Fitting a nanobody to a helical patch of acyl carrier protein

This site mixes exposed hydrocarbon side chains with acidic and polar ones along a largely helical surface. A binder has to cover the greasy parts while offering partners to any polar groups it takes out of water. The target is an acyl carrier protein from Shewanella, and the binder is a nanobody. All structures here are computed, and so is every verdict on whether binding rises, falls or holds.

Target sequence: MLNTNLENEVVHTIVAEVLNKSVDDIDLNTKIINYGIDSIQVLDIIGRIRRYYELNDFRVDLANMTIAELDEKIINILSL

Starting nanobody: QVQLQESGGGLVQPGGSLRLSCAASGSISGINIMGWYRQTPGNQRELVATIGSYGSAIYADSLKGRFTISRENAENTVYLQMNSLKPEDTAIYYCKYFVYLRRGSAVDYWGQGTQVTVSS

In silico complex, binder last:
């Protein structure tokens, strides 16, 4: 369970875990690519997001996004 | 509670343009998405476009870039620029305000709708 009582922390935590970094080392407004992410890690993050939010299809250029933007894109999909 | 006020609908000839506005008053904490849906008689409301505060937008595939959604965060107002309008675009256009609270918990607010009529 990745739920920590704040909805915007789920994506932050997933990204930190996949990058093997503390959440404190990852800024919500920095592009994820700036932390040195590879394609295997991208697929891992996408898979964890799809499982957590129960999304059948989720395709994004997540490396070129901030965590804040990624979180909002997910929520936008959930709004439909 | 959130209240929504749509404006900008009306009668326009095919090929024309309209700009819809929806202002939200009130607030609920959480990530919020504003958007437009439309409905013709006898059919369910269908997505037109949605947008978040960072500008992430989703459009219905059938619009082929004719509509542009935008948002002014300081005024909590969403806009829909509708170009190259066709008779098929005739519908009641509803503003939607969506607030995500947590997994499994979200709230929708809807406006009263504004009529758009595209006719010769």
């Amino acid at each position: 369970m990745l739920n920590t009582n704040l909805e915007n922390e789920v994506v932050h935590t997933i990204v930190a875990e996949v990058l093997n970094k503390s959440v404190d080392d990852i800024d919500l407004n920095t592009k994820i690519i700036n932390y040195g992410i590879d394609s295997i890690q991208v697929l891992d993050i996408i898979g964890r997001i799809r499982r957590y939010y129960e999304l059948n299809d989720f395709r994004v250029d997540l490396a070129n996004m901030t965590i804040a933007e990624l979180d909002e894109k997910i929520i936008n999909i959930l709004s439909l | 509670q959130v209240q929504l006020q749509e404006s900008g609908g009306g009668l326009v000839q095919p090929g024309g343009s309209l700009r819809l506005s929806c202002a939200a008053s009130g607030s609920i904490s959480g990530i919020n998405i504003m958007g437009w849906y439309r409905q013709t008689p006898g059919n369910q409301r269908e997505l037109v476009a949605t947008i978040g505060s960072y500008g992430s937008a989703i459009y219905a595939d059938s619009l082929k870039g004719r509509f542009t959604i935008s948002r002014e965060n300081a005024e909590n107002t969403v806009y829909l620029q509708m170009n190259s309008l066709k008779p098929e675009d005739t519908a009641i256009y509803y503003c939607k305000y969506f607030v995500y609270l947590r997994r499994g918990s979200a709230v929708d607010y809807w406006g009263q709708g504004t009529q758009v009529t595209v006719s010769s």

Numbering runs sequentially along each chain, not by an antibody scheme. Replaced residues are always the binder's, and the residues they touch are the target's. Each step modifies the running best, initially the starting nanobody.

1. The replacements are serine 53 to arginine, phenylalanine 98 to valine and leucine 101 to glutamate. Ser53 in CDR2 hydrogen-bonds to Glu72. In CDR3, Phe98 lies against Ile75, Leu78 and Ser79, and Leu101 grazes Glu7. The variant gives a large loss in predicted affinity. No reliable pose emerges; valine may cover too little of the hydrophobic patch, though any of the three could be responsible.

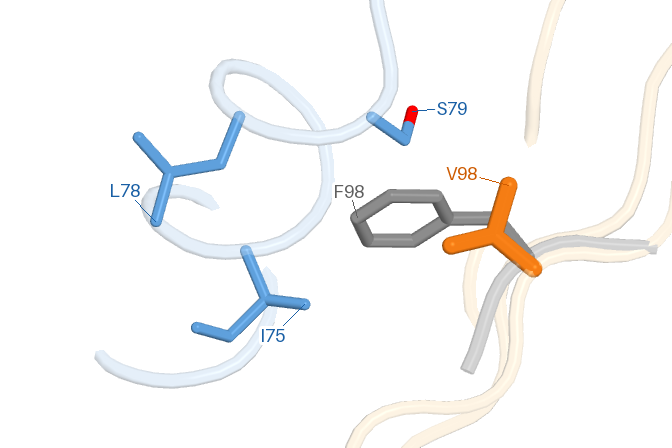
Phenylalanine 98 to valine, overlaid on the earlier pose near target Ile75, Leu78 and Ser79, with the old side chain gray, the new one orange and the target blue. Only one of the repeated predictions is pictured each time, with dashes for its possible hydrogen bonds; the text follows the consensus of the predictions, so the two can differ.

2. This step changes isoleucine 31 to valine, glycine 52 to threonine and tyrosine 54 to aspartate. Ile31 in CDR1 contacts Asp71 and Ile75, and Gly52 skims Glu72 and Asn76. Tyr54 rests on Ala68, Glu69 and Glu72, with a backbone hydrogen bond to the last. The changes are predicted to make the nanobody bind far worse. Its placement becomes uncertain, perhaps partly because aspartate brings negative charge beside two glutamates.

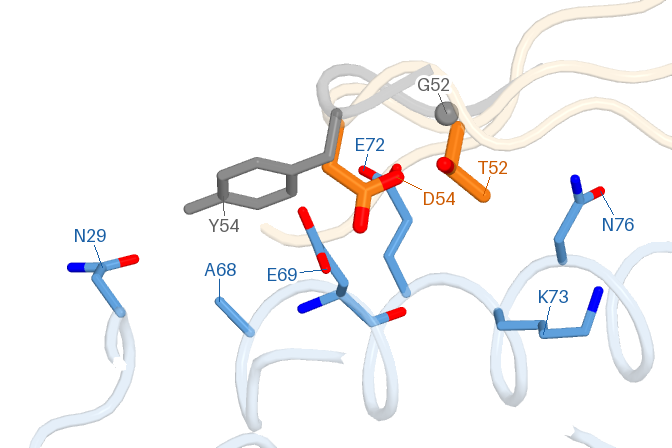
Tyrosine 54 to aspartate and glycine 52 to threonine, with target Ala68, Glu69, Glu72 and Asn76.

3. Glycine 52 to threonine, beside Glu72 and Asn76, is now paired with phenylalanine 98 to histidine, over Ile75, Leu78 and Ser79. The variant shows much poorer predicted binding. The model settles on no pose. Threonine may crowd a tight spot, and histidine is a more polar ring for a greasy surface.

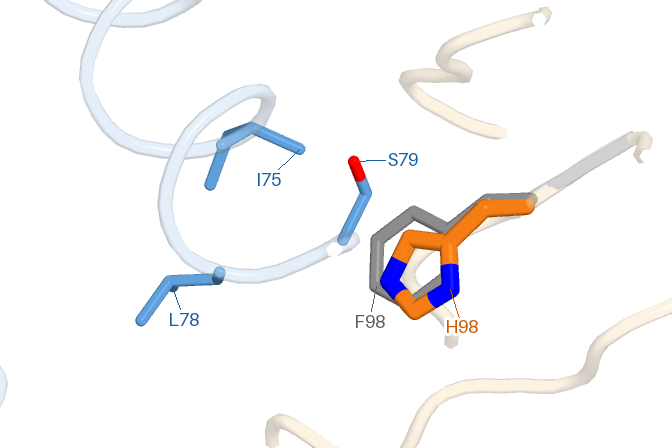
Phenylalanine 98 to histidine, with target Ile75, Leu78 and Ser79.

4. Next come glycine 55 to leucine and phenylalanine 98 to tryptophan. Gly55 only brushes Glu72, while Phe98 covers Ile75, Leu78 and Ser79. The pair pushes predicted binding sharply downward. Yet both new residues keep the old partners, and binder Thr50 gains contact with target Leu80. The contacts do not explain the loss.

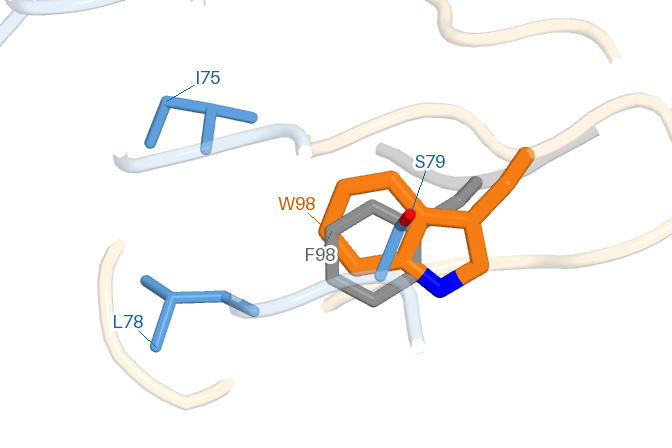
Phenylalanine 98 to tryptophan, with target Ile75, Leu78 and Ser79.

5. Two aromatics are replaced: tyrosine 54 to isoleucine, against Ala68, Glu69 and Glu72, and phenylalanine 98 to isoleucine, against Ile75, Leu78 and Ser79. The result is a steep loss in predicted affinity. No dependable complex forms in the model. Both sites stay hydrophobic, so shape may matter: isoleucine branches close to the backbone and reaches less far.

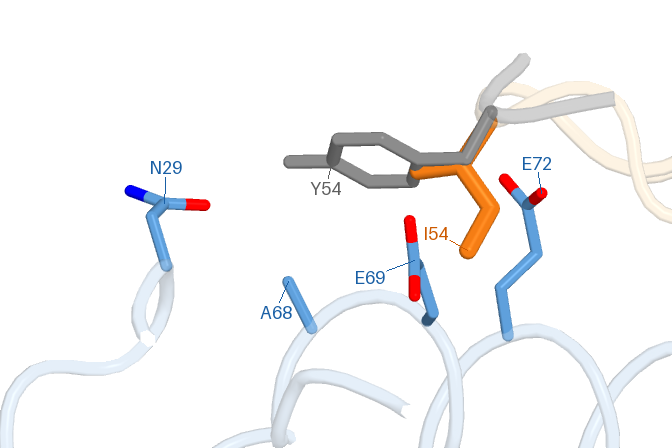
Tyrosine 54 to isoleucine, with target Ala68, Glu69 and Glu72.

6. The replacements are isoleucine 33 to valine and phenylalanine 98 to leucine. Ile33 in CDR1 meets Ile75, Asn76 and Ser79, sharing the first and last with Phe98. Together they are expected to make the nanobody bind much worse. The pose is unresolved. Trimming two side chains over the same stretch of helix plausibly leaves a gap.

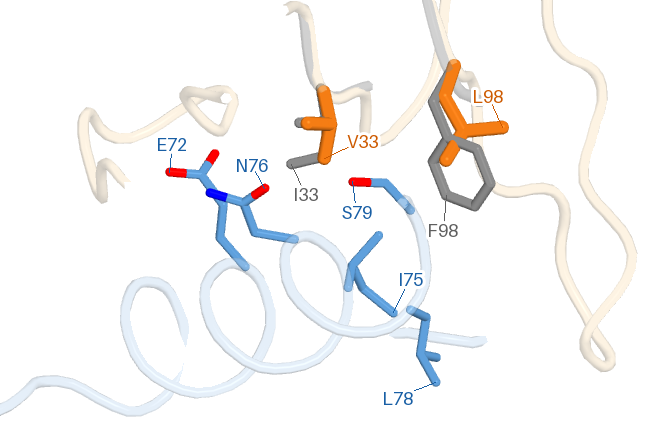
Isoleucine 33 to valine and phenylalanine 98 to leucine, with target Ile75, Asn76, Leu78 and Ser79.

7. This step combines alanine 57 to threonine with arginine 103 to lysine. Ala57 grazes Asn76. Arg103 leans on Tyr52, hydrogen-bonds to its backbone and forms a salt bridge with Glu54. The variant shows better predicted binding and becomes the running best. Lys103 keeps both Tyr52 contacts without the salt bridge, and Thr57 still only grazes Asn76. Binder Tyr54 loses Glu69, but binder Gly55 and Ser56 gain backbone hydrogen bonds to Glu72. A better-seated CDR2 may explain the gain, though neither replacement can be credited alone.

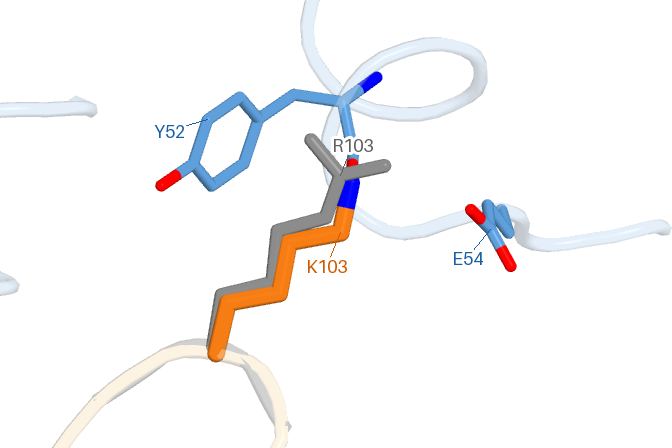
Arginine 103 to lysine, with target Tyr52 and Glu54.

8. Now come isoleucine 31 to valine and serine 56 to lysine. Ile31 touches Asp71, Glu72 and Ile75, and Ser56 hydrogen-bonds to Glu72 and Asn76. The pair drives predicted binding far downward. No trustworthy pose remains. Lysine suits an acidic surface in charge, but may fit this snug polar spot poorly, while valine offers less hydrocarbon to Ile75.

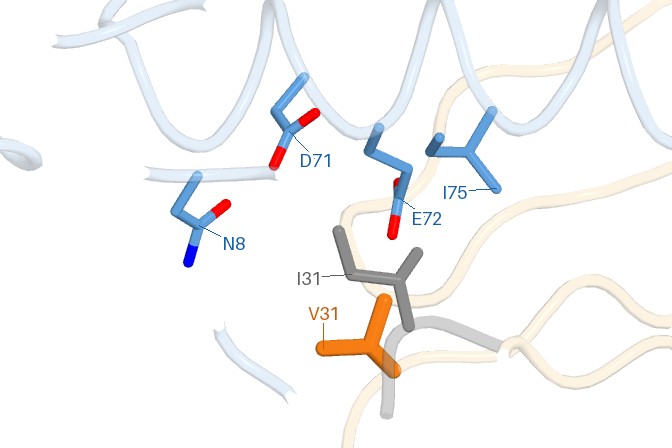
Isoleucine 31 to valine, with target Asp71, Glu72 and Ile75.

9. The replacements are glycine 52 to arginine, tyrosine 100 to lysine and leucine 101 to alanine. Gly52 skims Glu72 and Asn76, Tyr100 covers Ile75 and Leu78, and Leu101 brushes Glu7. Predicted affinity suffers a large loss. The model cannot place the binder with confidence. Possibly arginine finds no room, or lysine substitutes poorly for a ring on hydrocarbon.

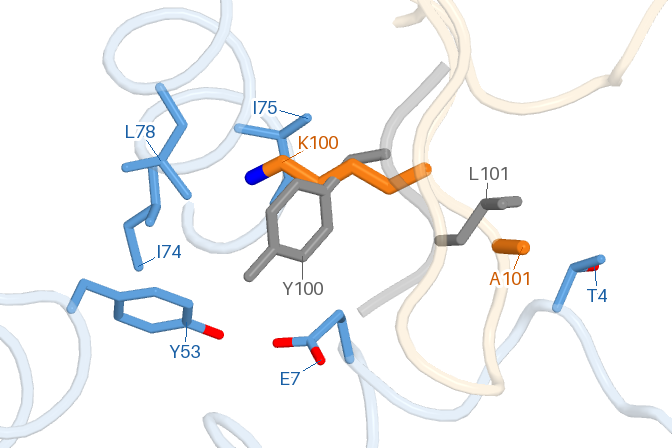
Tyrosine 100 to lysine and leucine 101 to alanine, with target Glu7, Ile75 and Leu78.

10. Isoleucine 58 to threonine accompanies phenylalanine 98 to tryptophan. Ile58 in CDR2 sits against Asn76, Ile77 and Leu80, and Phe98 against Ile75 and Ser79. These are predicted to make the nanobody bind far worse. No clear pose results. Threonine puts a hydroxyl against hydrocarbon, and tryptophan may be too bulky.

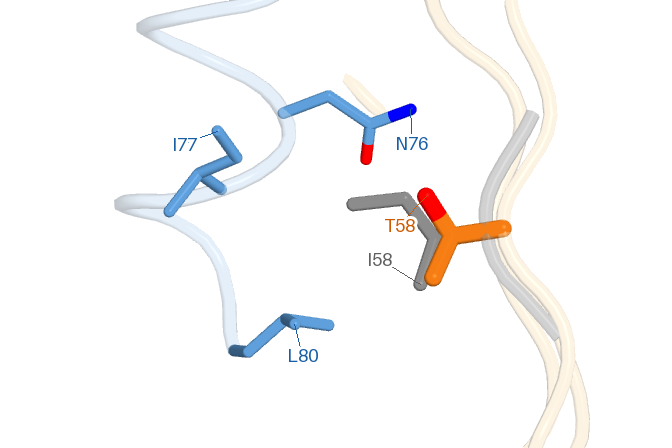
Isoleucine 58 to threonine, with target Asn76, Ile77 and Leu80.

11. This step changes glycine 30 to serine and isoleucine 58 to valine. Gly30 has no lasting contact, whereas Ile58 meets Asn76, Ile77 and Leu80. The variant shows much weaker predicted binding. Its pose is uncertain. Even one lost carbon may matter at position 58, or CDR1 may need glycine's backbone freedom.

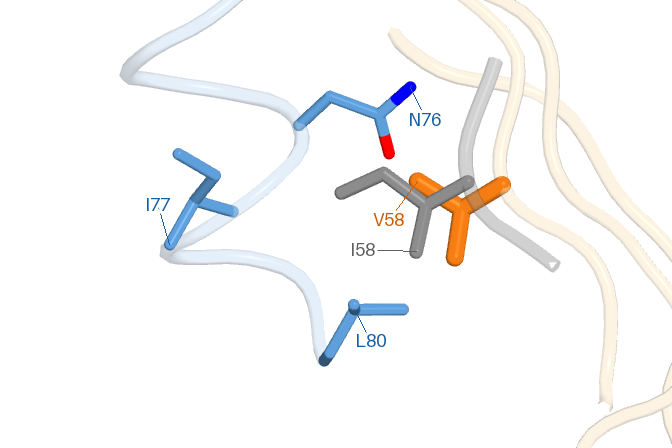
Isoleucine 58 to valine, with target Asn76, Ile77 and Leu80.

12. Next are serine 56 to aspartate and lysine 103 to phenylalanine. Ser56 hydrogen-bonds to Glu72 and Asn76, and Lys103 engages Tyr52. Predicted binding barely moves, and the running best stays. Asp56 keeps those hydrogen bonds and adds a salt bridge to Lys73, while Phe103 makes no lasting contact. Binder Arg102 picks up target Leu6, and binder Ile31 loses Asp71. Gains and losses may cancel.

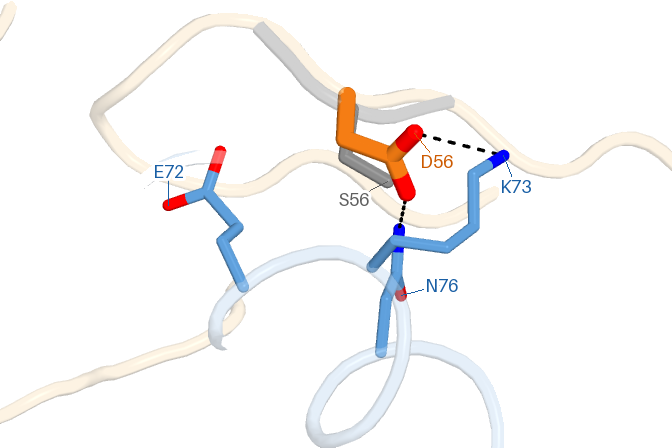
Serine 56 to aspartate, with target Glu72, Lys73 and Asn76.

13. The replacements are isoleucine 51 to valine, lysine 96 to valine and phenylalanine 98 to glutamate. Ile51 grazes Asn76, Lys96 hydrogen-bonds to the Ser79 backbone, and Phe98 contacts Ile75 and Ser79. The variant brings a large loss in predicted affinity. No convincing pose appears. Valine's side chain cannot donate that hydrogen bond, and burying glutamate against Ile75 is probably costly.

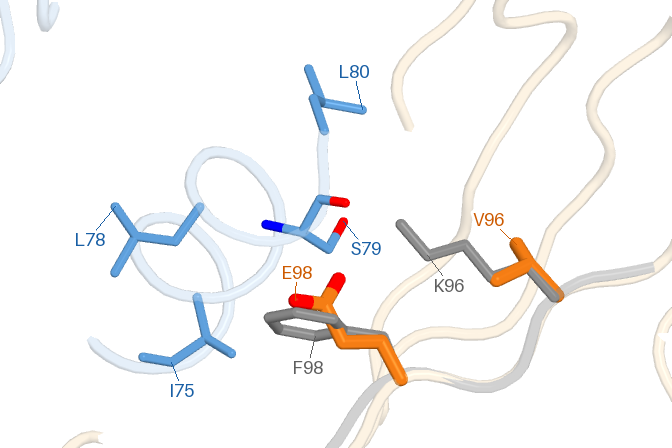
Phenylalanine 98 to glutamate and lysine 96 to valine, with target Ile75, Leu78, Ser79 and Leu80.

14. This step changes tyrosine 54 to leucine, leucine 101 to phenylalanine and valine 107 to isoleucine. Tyr54 rests on Ala68 and Glu72, Leu101 brushes Glu7, and Val107 has no lasting contact. The trio is predicted to make the nanobody bind better, and becomes the running best. Leu54 keeps the old contacts, including the backbone hydrogen bond to Glu72, and adds Glu69. Phe101 and Ile107 engage no more than their predecessors. Leucine may fit the glutamates' hydrocarbon stems well, although its effect is not isolated.

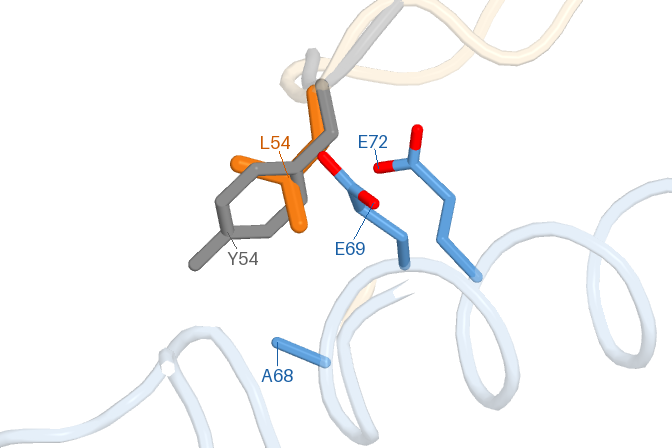
Tyrosine 54 to leucine, with target Ala68, Glu69 and Glu72.

15. Leucine 54 to threonine, against Ala68, Glu69 and Glu72, comes with isoleucine 58 to tryptophan, against Asn76, Ile77 and Leu80. The variant shows far poorer predicted binding. The model finds no firm placement. Threonine may be too short and polar, and tryptophan too large.

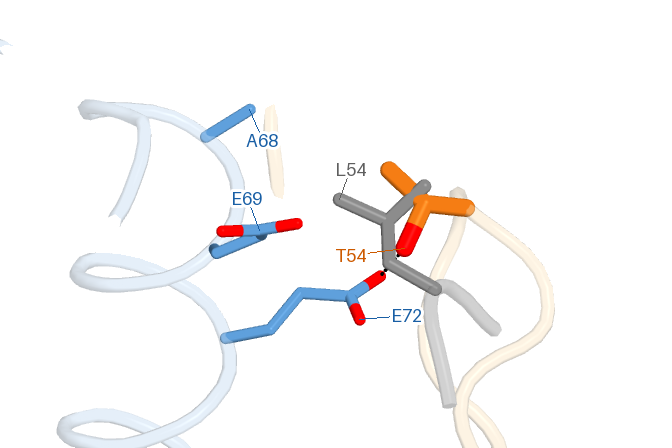
Leucine 54 to threonine, with target Ala68, Glu69 and Glu72.

16. Three replacements fall in CDR1: serine 29 to proline, isoleucine 31 to glutamate and isoleucine 33 to tyrosine. Ser29 has no lasting contact, Ile31 touches Asn5 and Ile75, and Ile33 meets Ile75, Asn76 and Ser79. They push predicted binding steeply downward. The pose is unreliable. New charge and bulk beside Ile75 could be responsible, as could proline's constraint on the loop.

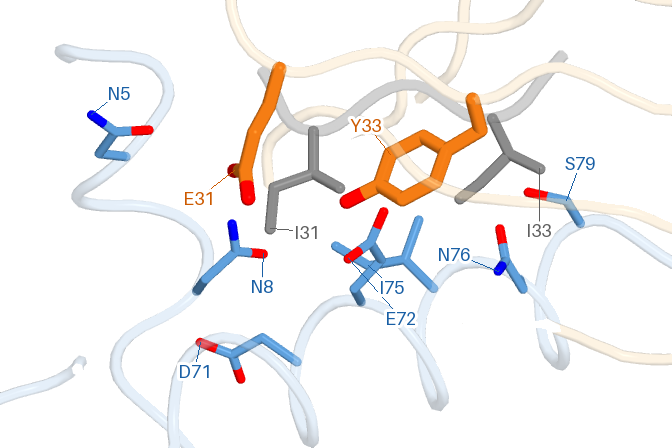
Isoleucine 33 to tyrosine and isoleucine 31 to glutamate, with target Asn5, Ile75, Asn76 and Ser79.

The overall best comes from step 14 and carries Leu54, Thr57, Phe101, Lys103 and Ile107. It is predicted to bind far better than the starting nanobody, with a confidently modelled interface.

Final nanobody: QVQLQESGGGLVQPGGSLRLSCAASGSISGINIMGWYRQTPGNQRELVATIGSLGSTIYADSLKGRFTISRENAENTVYLQMNSLKPEDTAIYYCKYFVYFRKGSAIDYWGQGTQVTVSS

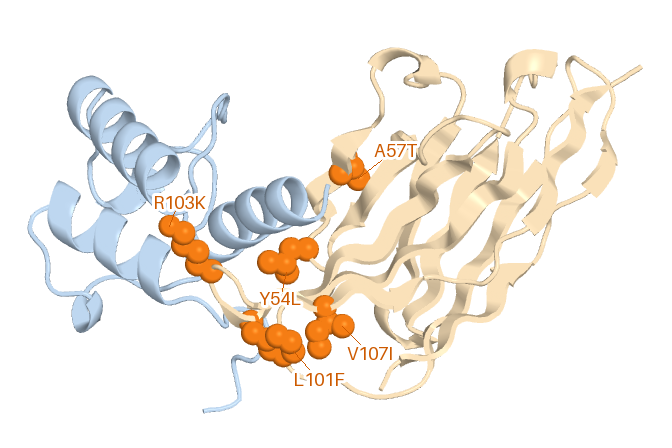
The final complex, with the target pale blue, the binder pale orange and the side chains that differ from the start as orange spheres.

The predictions favor close hydrophobic cover of the target's last helix. Binder Ile31, Ile33, Phe98 and Tyr100 surround target Ile75, with the two rings also reaching Leu78. Binder Ile58 covers target Ile77 and Leu80, and framework Leu47 also meets Leu80. Binder Leu54 suits the surface of target Ala68, Glu69 and Glu72.

They also favor small polar groups and backbone hydrogen bonds at target Glu72 and Asn76, supplied by binder Thr50 and residues 53 to 56, where aspartate appears tolerable at 56. Binder Lys96 bonds to the target's Ser79 backbone, and Lys103 engages target Tyr52 and, in the final model, Glu54.

The predictions disfavor replacing binder Phe98, shrinking or otherwise altering the isoleucines at 31, 33 and 58, adding a side chain at Gly52, and placing charge against the hydrophobic patch. Every step changes several residues, so these preferences remain inferences from combinations.